# Side-chain swaps in a nanobody against a mycobacterial MarR regulator

The target was a MarR family transcriptional regulator from Mycobacterium.

Target sequence: MSTTDAAALRRRSRVAFGQDYQLEVMLLVADAEGVVHQKAVAAELGLSPSNVQTPWDRLVDLGLLTFELRDKGRHKCFKRARSSGWEYARELAGSLWQSHPTYWQAEI

Starting nanobody, numbered sequentially: QVQLVESVGGLVQPGDSLRLSCAASGPSSGILSSAWFRQVPGKEREFVSHIIISGITKYADSVEGRFTISRDSAKRTVYLQMNTLAPEDTAAYYCAAAPRLPFRGERPEKYDSWGQGTLVTVSS

Computed backbone of the complex, before any changes:
Amino acid sequence: MSTTDAAALRRRSRVAFGQDYQLEVMLLVADAEGVVHQKAVAAELGLSPSNVQTPWDRLVDLGLLTFELRDKGRHKCFKRARSSGWEYARELAGSLWQSHPTYWQAEI
Amino acid sequence: QVQLVESVGGLVQPGDSLRLSCAASGPSSGILSSAWFRQVPGKEREFVSHIIISGITKYADSVEGRFTISRDSAKRTVYLQMNTLAPEDTAAYYCAAAPRLPFRGERPEKYDSWGQGTLVTVSS
């Protein structure tokens, strides 16, 4: 049941970004306030560190996450940069739940 | 613009179970997260549970192990199964929804749409 929704989200991520978890990582980061670190994102999404690593590294390489400082423990802390990429991620996810249910139910 | 309608709550005895539902109607574009909150008169609205589109859930410490949130996308409905109810669970229960994956989704300001609330009373 919930696996159908998760599968649709991850298929959309694969189509748009070539990576299963990129979309949900971007969606969560888009809602972040202040600093964010990779382990917190993984925990919020229920994903392993390896699932988040590639999506995270891509955001850092693109300058969409910029290093701020190292937390007292061992976590690097980043800030989300301004970008239309965050709105693009929301547009991609939003189309899964359009007000035209036939469109979503007919996707085979 | 999305309308959320909770099921009728009820009066139950300690130890009973009750299931609440929250149906979305109207345009439901981009509902990516849903939540339940509760409020006792005179107190702040308290987080109960949330669920995101991938199926990951979070619970307040006070309800973890007793309450279960679930979602049925085909019916556009979110449920709260409440087991082992106690008098301290007496409250108005509200469902909420957002078109985002909320970081720190226990915060009520993360949600755009809210139900009217439904009263659950657990007798003492």
């Amino acid at each position: 049941m919930s696996t159908t929704d998760a599968a649709a989200l991850r298929r959309r991520s694969r189509v748009a970004f070539g990576q299963d978890y990129q979309l949900e990582v971007m969606l969560l980061v888009a809602d972040a306030e202040g600093v964010v670190h990779q382990k917190a994102v993984a925990a919020e999404l229920g994903l392993s560190p390896s699932n988040v690593q590639t999506p995270w590294d891509r955001l850092v390489d693109l300058g969409l996450l910029t290093f701020e400082l190292r937390d007292k423990g061992r976590h690097k802390c980043f800030k989300r940069a301004r970008s239309s990429g965050w709105e693009y991620a929301r547009e991609l996810a939003g189309s899964l739940w359009q007000s035209h249910p036939t469109y979503w139910q007919a996707e085979i | 613009q999305v309308q959320l309608v909770e099921s009728v709550g009820g009066l139950v005895q300690p130890g009973d179970s009750l299931r609440l539902s929250c149906a979305a109607s109207g345009p439901s574009s981009g509902i990516l997260s849903s939540a339940w909150f509760r409020q006792v008169p005179g107190k702040e609205r308290e987080f109960v549970s949330h669920i995101i589109i991938s199926g990951i859930t979070k619970y307040a410490d006070s309800v973890e192990g007793r309450f279960t949130i679930s979602r049925d996308s085909a019916k556009r409905t979110v449920y709260l199964q409440m087991n082992t109810l106690a008098p301290e669970d007496t409250a108005a229960y509200y469902c909420a929804a957002a078109p985002r994956l909320p970081f720190r989704g226990e915060r009520p300001e993360k949600y755009d749409s809210w139900g009217q609330g439904t009263l659950v009373t657990v007798s003492s």

All structures and binding effects described here were computed, and none was measured.

## F103->T

The CDR3 swap F103->T scored below the starting design. Binder F103 had rested against target L28, A32, V36, A40 and E44, whereas threonine retained only the L28 packing and a backbone hydrogen bond to target D31. The small side chain probably covered too little of this largely nonpolar patch.

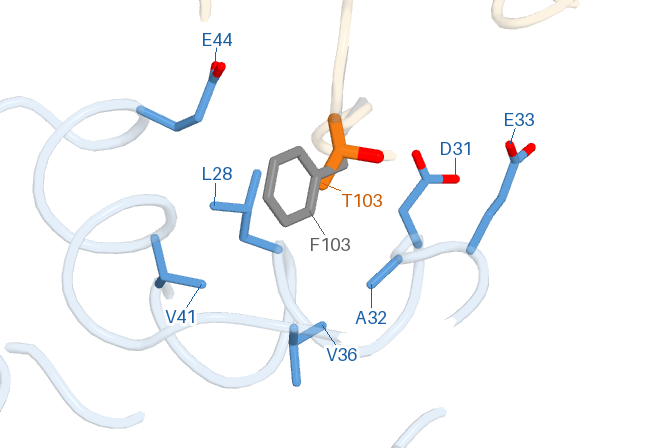
F103->T, with the old side chain gray, the new one orange, and target residues including L28, V36 and E44 blue. Here and below, any dashes link polar atoms that lie close in one sampled model; the description keeps to bonds found in a majority of the models.

## S28->T, S29->N and F103->P

Predicted binding was far weaker with S28->T, S29->N and F103->P. Both CDR1 serines had only grazed the target around W97, and the variant could not be placed reliably. Proline lacks an aromatic ring and constrains the backbone, making position 103 a plausible cause, although its effect was not isolated.

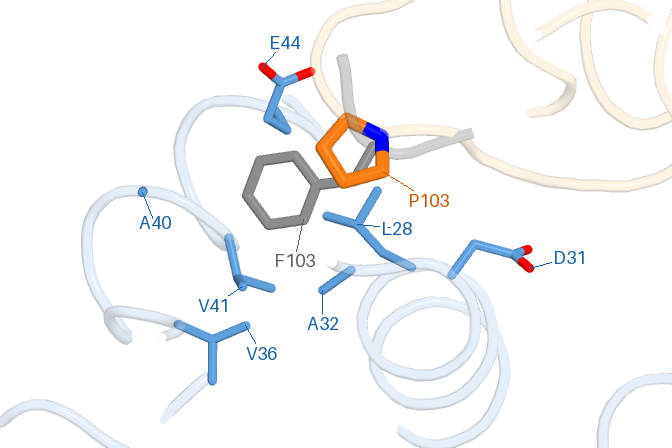
F103->P beside target L28, D31, V36 and E44.

## S54->Y

The variant carrying S54->Y in CDR2 scored far below the starting design. The serine had lightly brushed target A6, R10 and E24; with tyrosine, no dependable complex emerged. A bulky ring may not have fitted there, since light contact does not guarantee spare room.

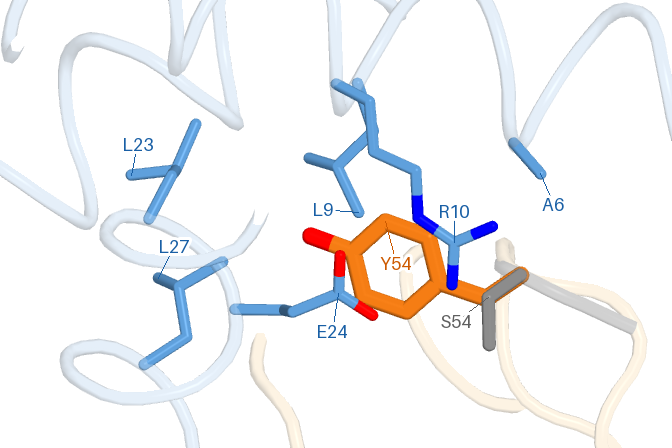
S54->Y, overlaid on the earlier pose, near target A6, R10 and E24.

## R104->N

R104->N left predicted binding essentially unchanged and was not kept. Both arginine and asparagine at this CDR3 position made only marginal contact with target E44, suggesting that the positive charge had contributed little despite its acidic neighbour.

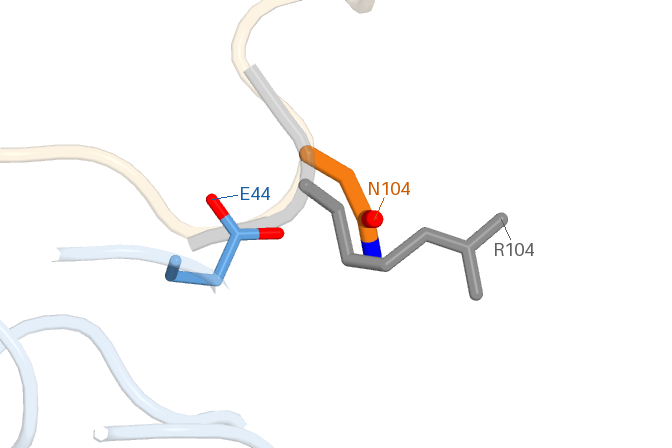
R104->N next to target E44.

## I53->V, R100->M and P102->S

Together, I53->V, R100->M and P102->S scored about level with the starting design, which remained the working design. In a shifted pose, V53 in CDR2 kept contact with target D5 and added A6. In CDR3, M100 lay against target R90 in place of the arginine's salt bridge to target D31, while S102 formed a hydrogen bond to D31 that proline had lacked. Gains and losses may have cancelled.

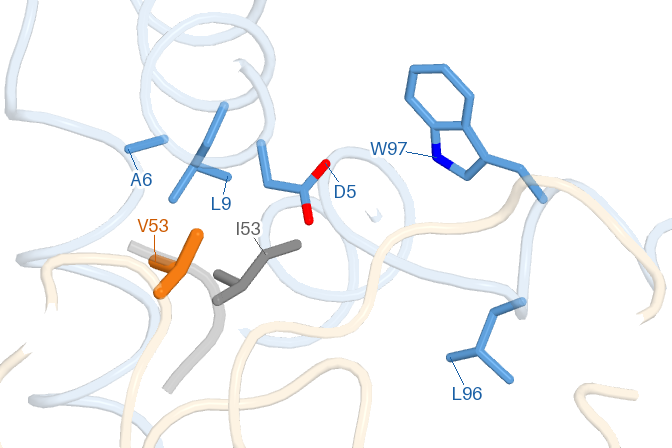
I53->V among target D5, A6, L9 and W97.

## S29->F, I31->L and F103->L

Combining S29->F, I31->L and F103->L made predicted binding far weaker. In CDR1, I31 had leaned on target W97 and S29 had skimmed it, while binder F103 had covered the patch around target V36. The variant had no trustworthy pose, so the loss could not be traced to any one swap.

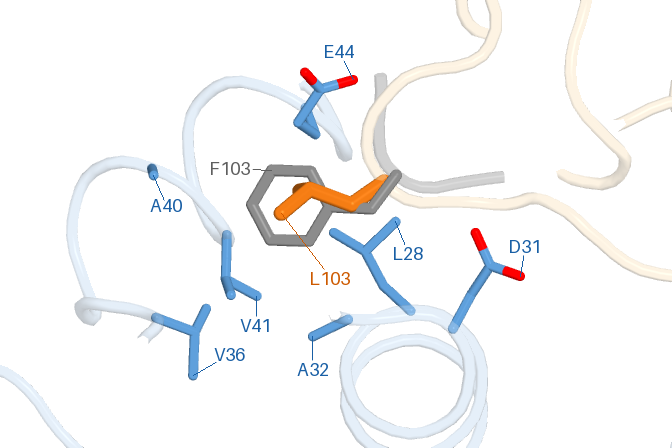
F103->L, superimposed on the earlier pose, with target L28, V36, A40 and E44.

## L101->K

With L101->K, the nanobody scored far below the working design. This CDR3 leucine had nestled against E24, L27 and L28 on a target helix, and the lysine variant found no convincing placement. Burying a charge beside the target leucines probably cost more than pairing with E24 could repay.

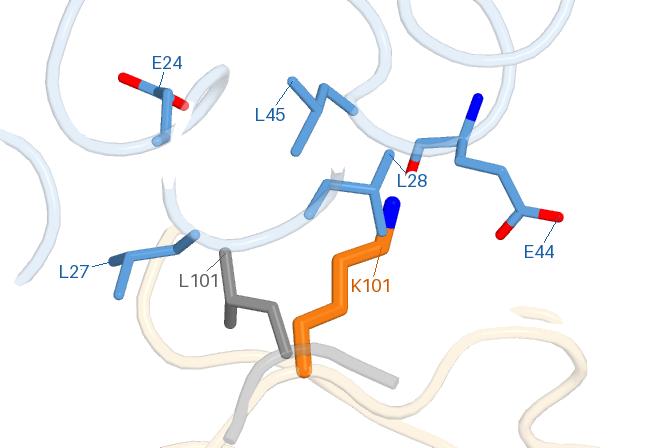
L101->K, laid onto the earlier pose, beside target E24, L27 and L28.

## P102->R

Predicted binding weakened with P102->R. Proline had scarcely met the target, and arginine gained a salt bridge to target D31. However, binder R100 lost its own bridge to D31, binder R107 lost its bridge to target E33, and binder F103 lost contact with target A40. The new charge appeared to displace existing interactions.

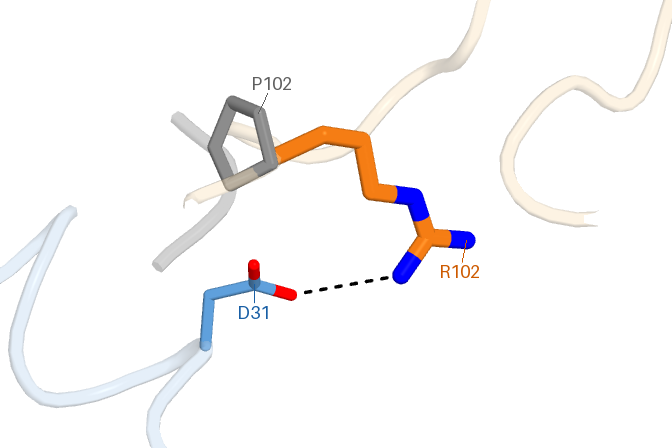
P102->R alongside target D31.

## I56->H

The CDR2 swap I56->H scored above the working design and was carried forward. Histidine sat against target L45 and G46 at the end of a helix, as isoleucine had, so its own contacts did not explain the gain. Nearby, binder I52 newly reached target L45, which may have helped, although binder E106 also came close to the like-charged target E44.

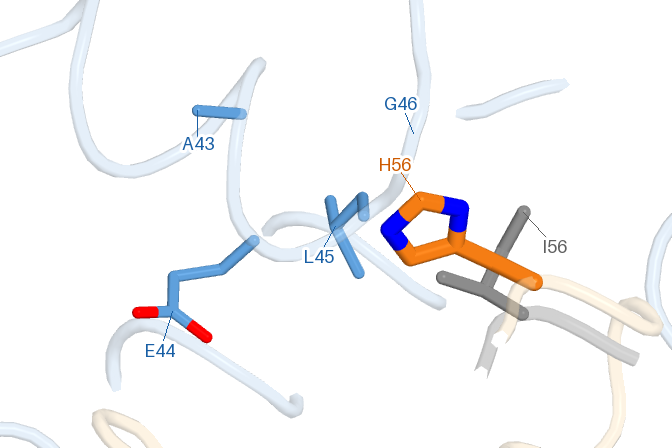
I56->H with target A43, E44, L45 and G46.

## L101->N

Made on the H56 working design, L101->N gave far weaker predicted binding. Asparagine held on to target L27 but lost E24 and L28, and binder K110 lost its hydrogen bond to the backbone of target D31. As with lysine, a polar group seemed poorly suited to this leucine-rich surface.

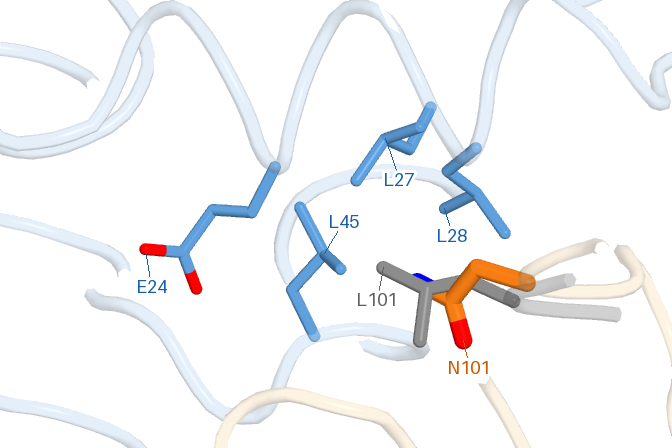
L101->N near target E24, L27, L28 and L45.

## L101->V, R104->N and Y111->W

Predicted binding grew stronger with the CDR3 swaps L101->V, R104->N and Y111->W, and all three joined H56 in the working design. Valine gave up target E24 but preserved nonpolar contact with L27 and L28. Binder N104 still only brushed target E44, and neither residue at binder position 111 touched the target consistently.

Elsewhere, binder I53, R100 and F103 gained packing against target A93, R90 and D31, respectively. R104->N alone had been neutral on the starting design, but no single swap could be credited here.

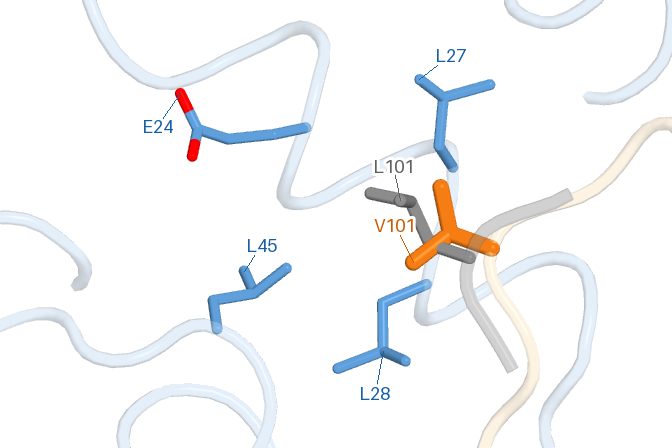
L101->V beside target E24, L27, L28 and L45.

## L32->R

The L32->R variant scored far below the updated working design. The CDR1 leucine had lain against A93 in a target helix, and arginine left the binding pose unresolved. A long, charged side chain was probably a poor partner for alanine, and repulsion from nearby target R90 may have contributed.

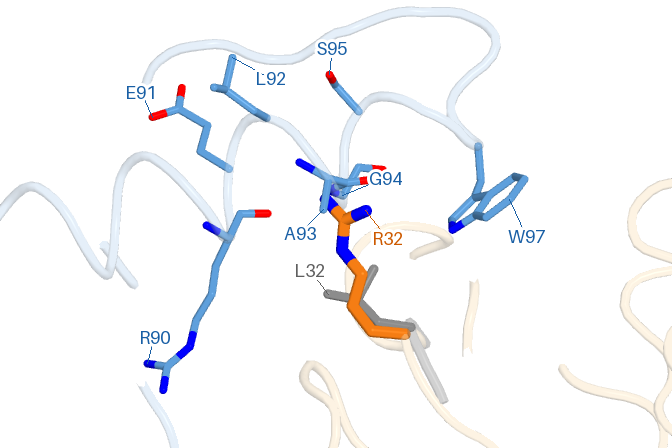
L32->R, overlaid on the earlier pose, with target R90, A93, G94 and W97.

## H56->T, F103->L and N104->I

H56->T, F103->L and N104->I together weakened predicted binding greatly. Binder T56 kept target L45 and hydrogen-bonded to its backbone, but lost G46. Binder L103 retained target L28, E44 and the backbone hydrogen bond to D31, while shedding packing with D31, A32, V36, A40 and V41. Binder I104 made no lasting contact. The lost aromatic coverage echoed F103->T, though the other swaps may also have mattered.

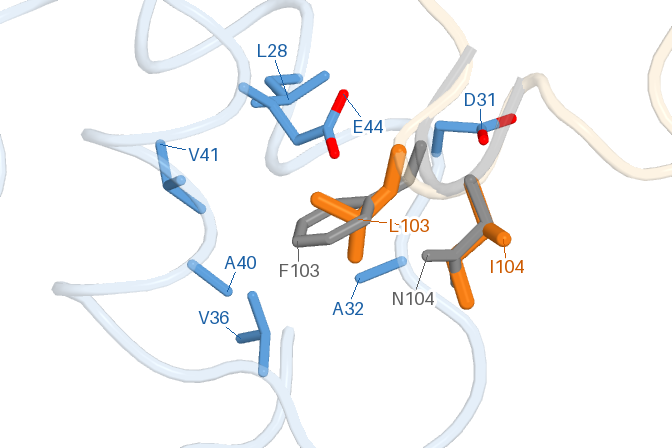
F103->L and N104->I with target L28, A32, V36, V41 and E44.

## S28->H, H56->L and K110->N

A variant with S28->H, H56->L and K110->N scored far below the working design. Binder S28 had contacted target Q98, and binder H56 had covered target L45 and G46. In CDR3, K110 had formed salt bridges with target D31 and E33 and a hydrogen bond to the D31 backbone. Removing that charge may have been costly, but the variant's pose was uncertain and the effects were not separated.

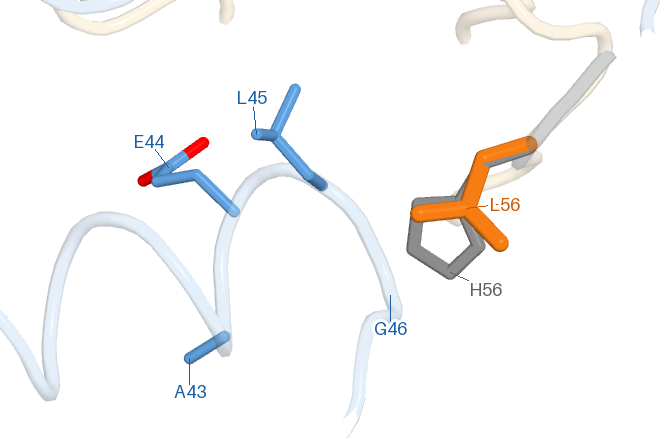
H56->L, superimposed on the earlier pose, near target E44, L45 and G46.

## R100->G, F103->T and N104->D

Far weaker predicted binding followed R100->G, F103->T and N104->D. Glycine lost the arginine's salt bridge to target D31 and its packing with target R90. Threonine kept the backbone hydrogen bond but packed against only target L28 and A32. Aspartate remained at the fringe of target E44. Reduced coverage and a more negative CDR3 facing an acidic surface were both plausible causes.

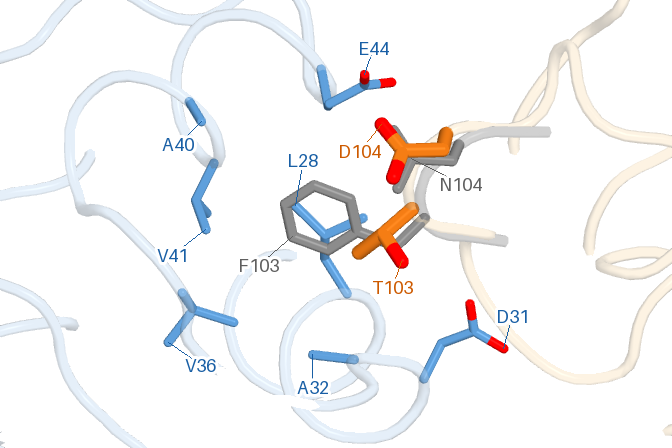
F103->T and N104->D with target L28, D31, A32 and E44.

## R100->D, F103->M and K110->I

The combination of R100->D, F103->M and K110->I scored far below the working design. No reliable complex was obtained. The swaps removed the positive charges that had paired with target D31, introduced an acid, and replaced the aromatic ring with a flexible chain; any of these could have contributed.

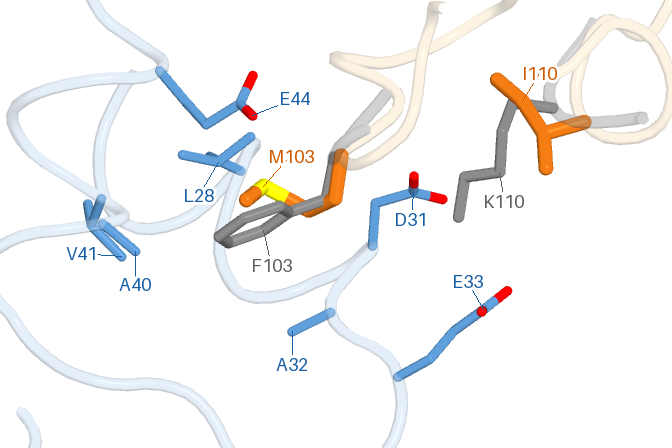
F103->M and K110->I, laid onto the earlier pose, with target L28, D31, E33 and E44.

## I56->H, L101->V, R104->N and Y111->W together

The best design overall carried these four swaps and scored far above the starting nanobody, with a confidently predicted interface.

Final sequence: QVQLVESVGGLVQPGDSLRLSCAASGPSSGILSSAWFRQVPGKEREFVSHIIISGHTKYADSVEGRFTISRDSAKRTVYLQMNTLAPEDTAAYYCAAAPRVPFNGERPEKWDSWGQGTLVTVSS

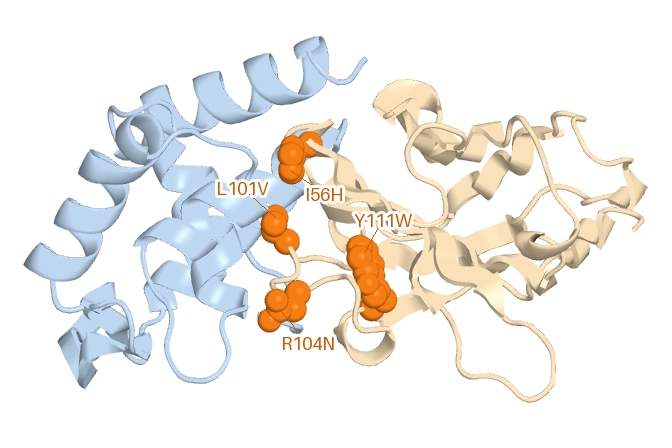
The whole final complex, with the target pale blue, the binder pale orange, and side chains that differ from the start as orange spheres.

The predictions favored a nonpolar CDR3 core flanked by positive charge. Binder position 103 did best as phenylalanine, spanning target L28, A32, V36, A40 and V41, and position 101 suited valine or leucine against target L27 and L28. Binder R100, R107 and K110 paired with the acidic target D31 and E33, although none was swapped alone and R100 was replaceable in one combination.

Outside CDR3, the predictions favored histidine at binder position 56 against target L45 and G46, leucine at 32 against target A93, and the small serine at 54. Binder I52 and I53 added nonpolar packing, and binder K58 and R71, both untested, formed salt bridges with target E44 and D5, respectively. The models argued against polar or charged residues at binder position 101, arginine at 32 or 102, tyrosine at 54, and giving up the aromatic ring at 103.